Mutating a minibinder against a bacterial glyoxalase

The target was a bacterial glyoxalase: MEGEIVMTRGIDHIGMTVPSIEEATAFFQEAFGAEVSYDVQRPEQEPMAGDEVEKQLGLPEGTSIIHMRLLRIGDGPTFELFELGTEPDKEPLRISDIGIHHFAFYVDNIEQASERFEAAGGSLLSPPHSLDDEEDGPHNAGVYGKTPWGSLVELIKYPDGVDYPKGSEAPRWTPPKN

The starting binder was: MDAAERRFLAYFGPDPTPEQEALARLYRRKYPDPRVLEAYGRLWAARDAGASREERRRLKREIRRVEREVRRER

Structure prediction before any mutation:
Amino acid sequence: MEGEIVMTRGIDHIGMTVPSIEEATAFFQEAFGAEVSYDVQRPEQEPMAGDEVEKQLGLPEGTSIIHMRLLRIGDGPTFELFELGTEPDKEPLRISDIGIHHFAFYVDNIEQASERFEAAGGSLLSPPHSLDDEEDGPHNAGVYGKTPWGSLVELIKYPDGVDYPKGSEAPRWTPPKN
Amino acid sequence: MDAAERRFLAYFGPDPTPEQEALARLYRRKYPDPRVLEAYGRLWAARDAGASREERRRLKREIRRVEREVRRER
């Protein structure tokens, strides 16, 4: 165990641009029981825009941000949602694109979570299926789906655990027990 | 529960759990051909019964075979 110097304590939050924060919030609330923490940029304020914002955030020239909101889902890190005042240049990333293309939510009941996901407006790419290799287990399962705006999401459970190979240096993060 | 869902559930016990019924609904919506539904149902029932990894892999190969057969007929 490397315990002498620990510089990073984990992922604090994940940024996600959505076409509408209000619609995305409703979806995450209905699908996953998301809870609003707070907004840091509201639509009635002057948009975040201009040369300094572009430099600080690495934004393309002319981009504006009109709404930002922080959500919590279960015991996971914060989701920081962004809504632009300008048209996004690209569709949500696919697994075939370089970058962050999906997030996975650990669920105890994948069948119920799958139906809840669709009832909230999501679209599953398949029914729940087995996992492979080190993650294969008789009760382990996963499934990919898309949010109403097309972002890729995964639902997953692995109550049978993971067969860590010899030489593994860290266990994967798992949600806290009750 | 419709006839296609019953094809998925054919290899489970006589009283499927709410989770098994939900799974049947999810599969029914994605796979219209009853032969494919039955093949997936066999896999899931074997998983519930504690099938070995080798048997689960065999059943997955059977699903792929059935899917190819169905696709070839279209």

All structures and outcomes here are computed predictions, and none has been tested by experiment.

The first mutant combined L23K, R56N and K60H, and its complex was predicted to be less tight than the starting one. On the binder's second helix, K23 formed a salt bridge with target E111 but lost leucine's contact with P128. On the fourth helix, N56 gave up arginine's salt bridge to target D136 and its packing on P138, while H60 kept a hydrogen bond to S130. The losses probably outweighed the new charge pair, though no single mutation could be blamed.

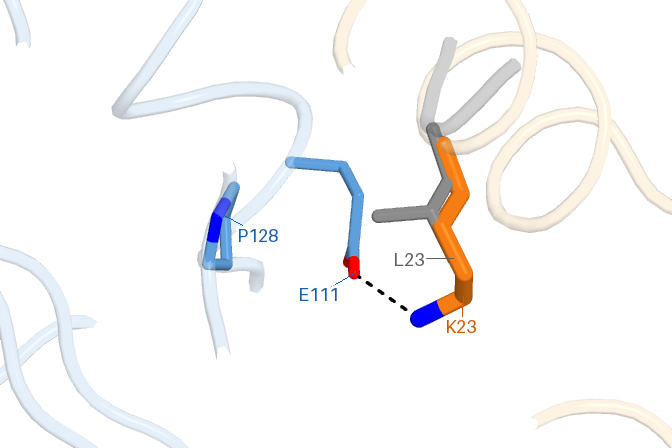
L23K beside target E111 and P128, with the old side chain gray, the new one orange and target residues blue. Each close-up shows one of several predicted models, with close polar atoms joined by dashes; a bond that most other predictions lack is treated as absent in the text.

Next came K30H, and predicted affinity improved. This second-helix lysine had lain along target L124, S126 and P127, hydrogen bonding to the L124 backbone. Histidine kept only the packing on S126 and P127, so perhaps a ring suited the proline surface better than a flexible, charged chain. This mutant became the parent.

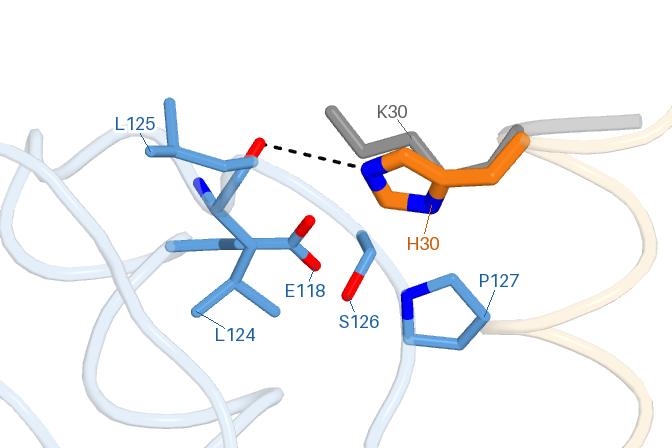
K30H with target L124, S126 and P127.

Introducing L26F was expected to weaken binding. In the second helix, leucine had rested against target E111, S114, E115 and P128. Phenylalanine left E111 and reached E118, L124 and P127, and this broader contact did not explain the decline.

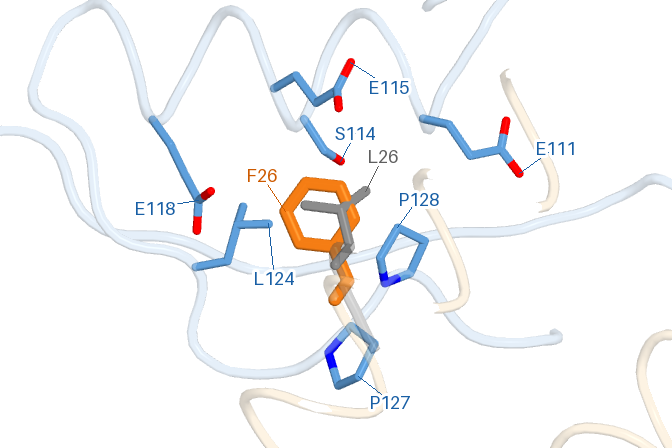
L26F among target S114, E115, E118, L124, P127 and P128.

With R25H introduced, computed affinity fell. The second-helix arginine had formed a salt bridge with target E115, whereas histidine made no lasting contact. Shorter and mostly uncharged, it was probably a poor partner for that glutamate.

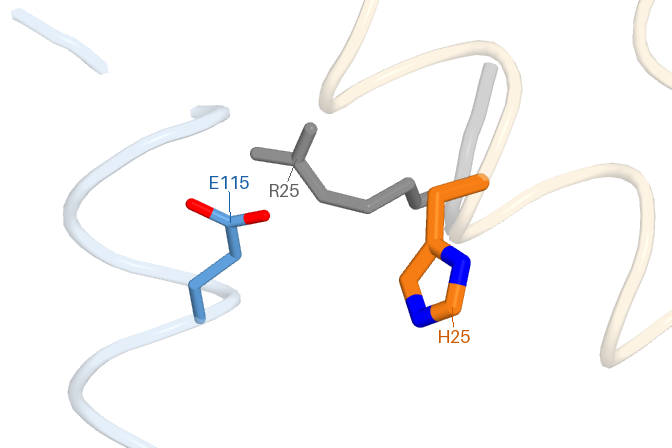
R25H near target E115.

Versus the parent, the mutant carrying E19D, A22G and R29L, all in the second helix, was predicted to bind worse. D19 still hydrogen bonded to target N109 but brought its negative charge close to E111. G22 only grazed target E115, where alanine had packed, and L29 lost arginine's salt bridges to E115 and E118. Any of these could have mattered, as could glycine's tendency to destabilize helices.

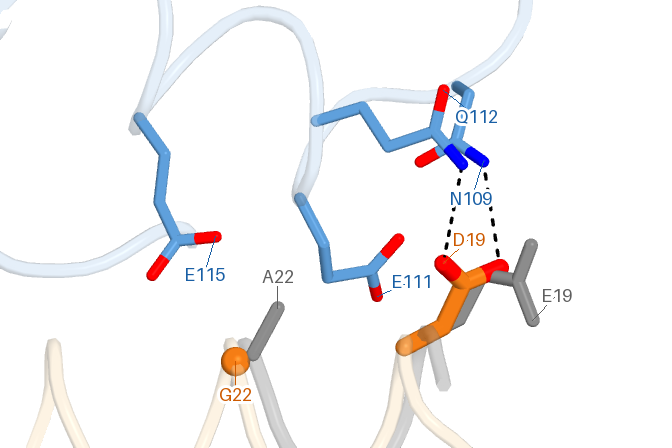
E19D and A22G with target N109, E111 and E115.

The H30F mutant bound the target better in the model and became the parent. Phenylalanine kept histidine's packing on target S126 and P127 and extended it to L124 and L125. A larger, nonpolar ring plausibly covered this largely hydrophobic loop more fully.

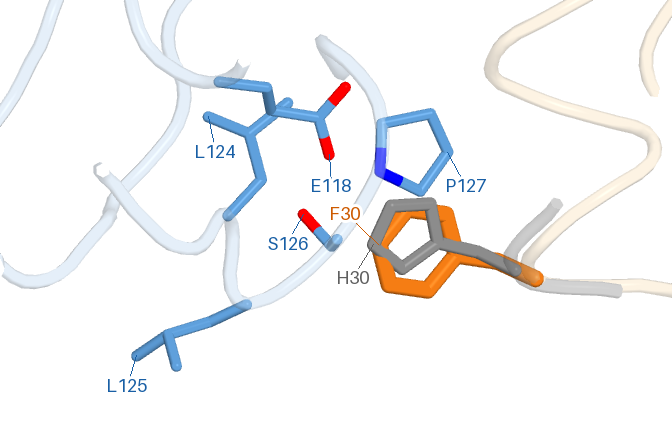
H30F along target L124, L125, S126 and P127.

The A22L complex was predicted to be about as tight as the parent's. Alanine had touched target E111, and leucine reached E115 as well. However, binder R25 lost its salt bridge to E115, and binder L26 lost contact with S114 and E115. These changes may have canceled out, and the parent stayed as it was.

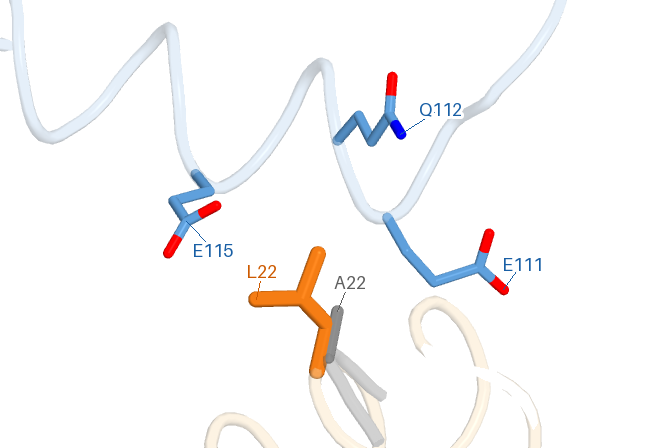
A22L beside target E111 and E115.

For L26Y, predicted affinity worsened sharply. Tyrosine kept leucine's contacts with target S114, E115 and P128, added E118, L124 and P127, and hydrogen bonded to E118 and the E115 backbone. The contact pattern did not account for so large a drop, although a partly buried hydroxyl can cost more in lost hydration than its new bonds repay.

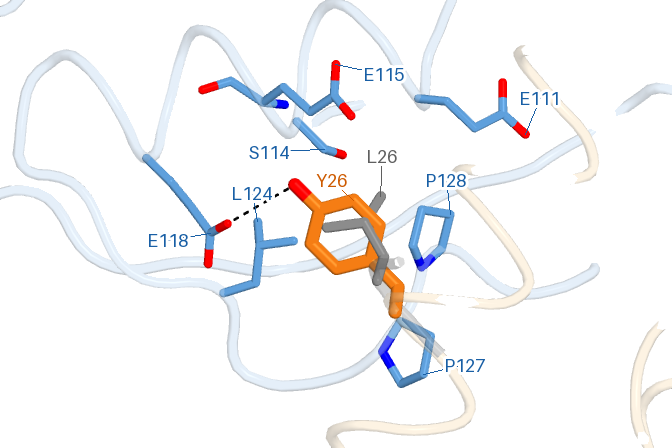
L26Y among target E115, E118, L124, P127 and P128.

Introducing L23F was expected to weaken binding greatly. The ring packed on target E111 and P128 just as leucine had, but binder E19 lost its hydrogen bond to N109, and binder L26 came away from S114 and E115. The extra bulk may have disturbed how the helix sat.

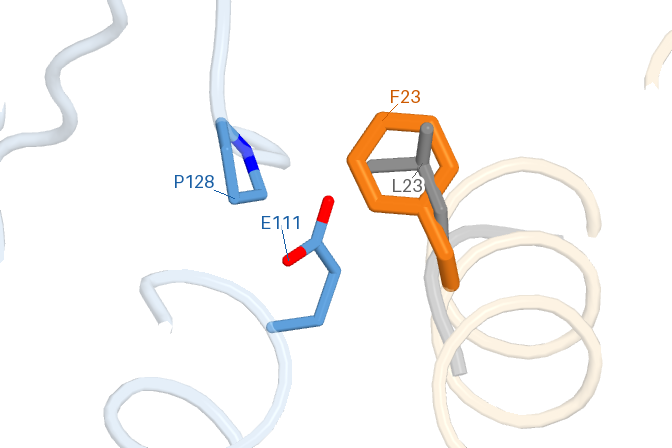
L23F with target E111 and P128.

With R47E introduced, computed affinity fell. From the binder's third helix, arginine had hydrogen bonded to target S130 and the backbone of P138 and N140. Glutamate retained only the packing on P138. It cannot donate hydrogen bonds to backbone carbonyls, and its charge probably suited this acidic loop poorly.

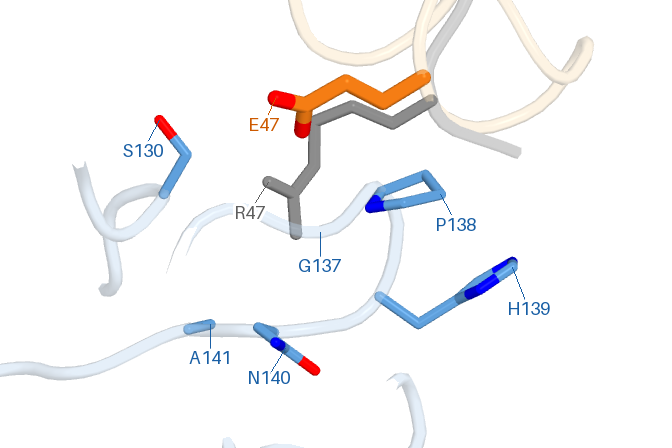
R47E near target S130, P138 and N140.

Versus the parent, the combination of E21L, A22L and L26F was predicted to bind better, and all three mutations were carried forward. Position 21, also in the second helix, had no stable target contact before or after. L22 extended alanine's contact from target E111 to Q112 and E115, F26 added L124 and P127 to leucine's contacts, and binder E19 gained a hydrogen bond to Q112. Alone, A22L had been neutral and L26F unfavorable, the latter before F30 was present. The benefit may therefore have depended on context, and no one mutation could take the credit.

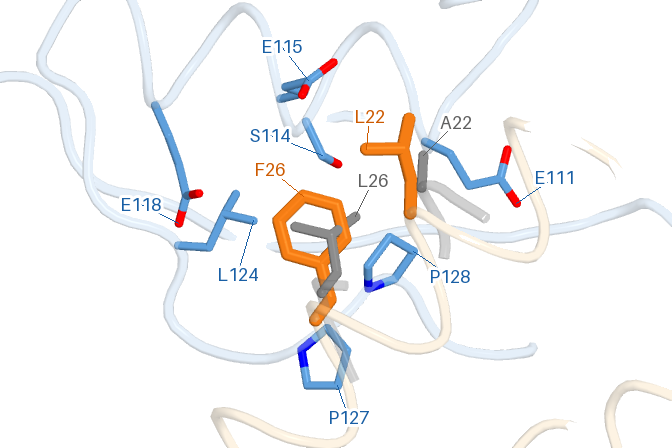
L26F and A22L with target E111, E115, L124, P127 and P128.

The L23Y mutant bound far worse in the model. Tyrosine kept leucine's packing on target E111 and P128 and added a hydrogen bond to E111, but binder E19 lost its bond to Q112, and binder L22 left E115. As with phenylalanine, a ring here seemed to unsettle its neighbors.

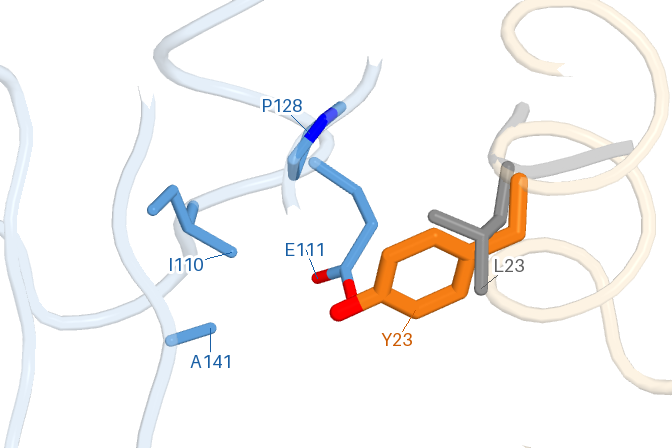
L23Y with target E111 and P128.

The F30M complex was predicted to be less tight than the parent's. Methionine still touched target L124, S126 and P127 but no longer L125. As with the original lysine, a flexible chain seemed to fit this surface less well than a ring.

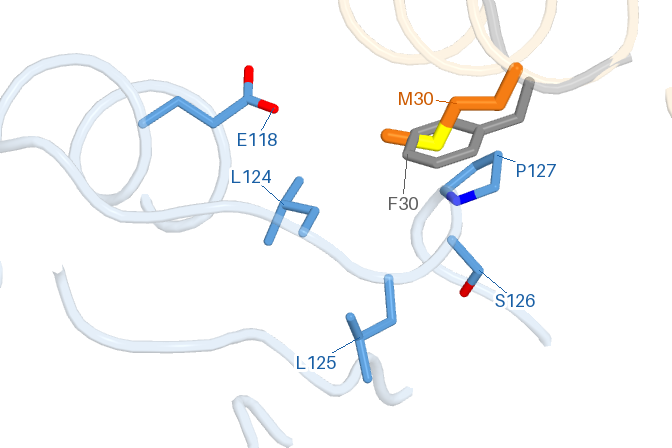
F30M along target L124, L125, S126 and P127.

For L22I, Y31Q and K60R together, predicted affinity worsened. I22 touched target E111, Q112 and E115, as leucine had. Q31, in the loop after the binder's second helix, lost tyrosine's packing on target P127. R60 kept lysine's salt bridge to target D136 but lost both the bridge to D132 and a hydrogen bond to the L131 backbone. The losses at 31 and 60 were plausible causes, though neither was tested alone.

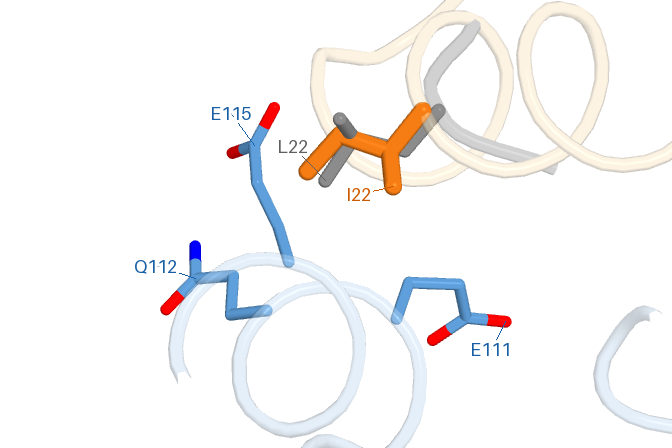
L22I beside target E111, Q112 and E115.

Introducing E19H was expected to weaken binding greatly. Glutamate had hydrogen bonded to target N109 and Q112, while histidine only packed on E111. Glutamate's reach and carboxylate probably suited those amide side chains, so an acidic residue could be useful even against an acidic target.

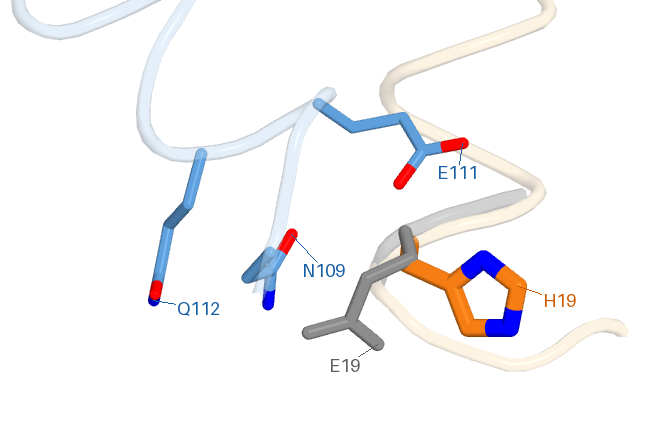
E19H with target N109, E111 and Q112.

With Y31Q, R47Q and R53G introduced, computed affinity fell. Q31 again lost contact with target P127. Q47 hydrogen bonded to target S130 and still touched P138, but lacked arginine's bonds to the backbone of G137, P138 and N140. In the fourth helix, G53 gave up arginine's salt bridge to target D163 and its hydrogen bond to the D133 backbone. Each mutation removed something, so their separate costs remained unknown.

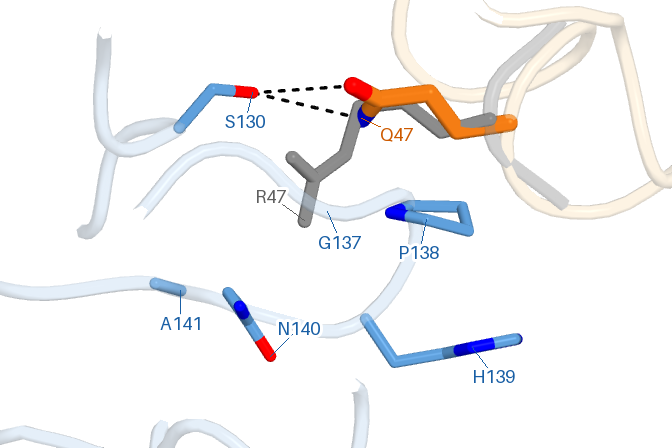
R47Q near target S130, G137, P138 and N140.

The best design overall carried E21L, A22L, L26F and K30F. It was predicted to bind far better than the starting binder, and its interface was modeled with confidence.

Its sequence was: MDAAERRFLAYFGPDPTPEQLLLARFYRRFYPDPRVLEAYGRLWAARDAGASREERRRLKREIRRVEREVRRER

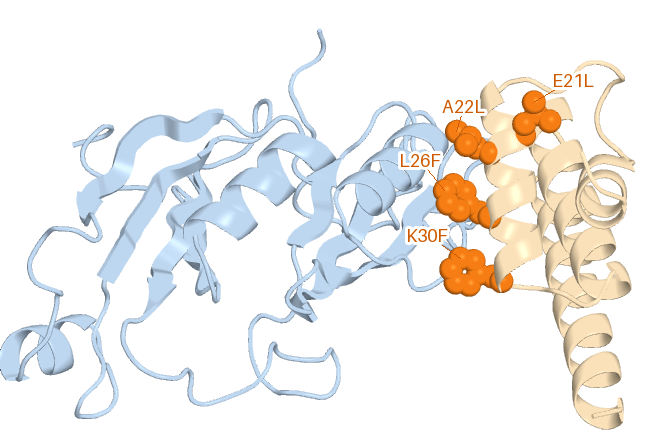
The final complex, with the target pale blue, the binder pale orange and side chains that differ from the start shown as orange spheres.

The predictions favored a binder that covered the target's L124 to P128 stretch with nonpolar side chains. Phenylalanine was the best residue tried at binder position 30, and leucine at 23. F26 was favored only in the design that also had L21, L22 and F30. Binder Y27 and Y31 packed on target P127, and W44 on H129, although none was mutated alone.

Around this patch, the predictions favored long polar side chains: binder E19 for target N109 and Q112, R25 for E115, and R47 for the backbone of G137, P138 and N140. Binder R29, R53, R56 and K60 also paired with target acids, but were changed only in combinations. The substitutions to avoid were aromatic rings at binder position 23, tyrosine at 26, methionine in place of F30, histidine at 19 or 25, and a negative charge at 47.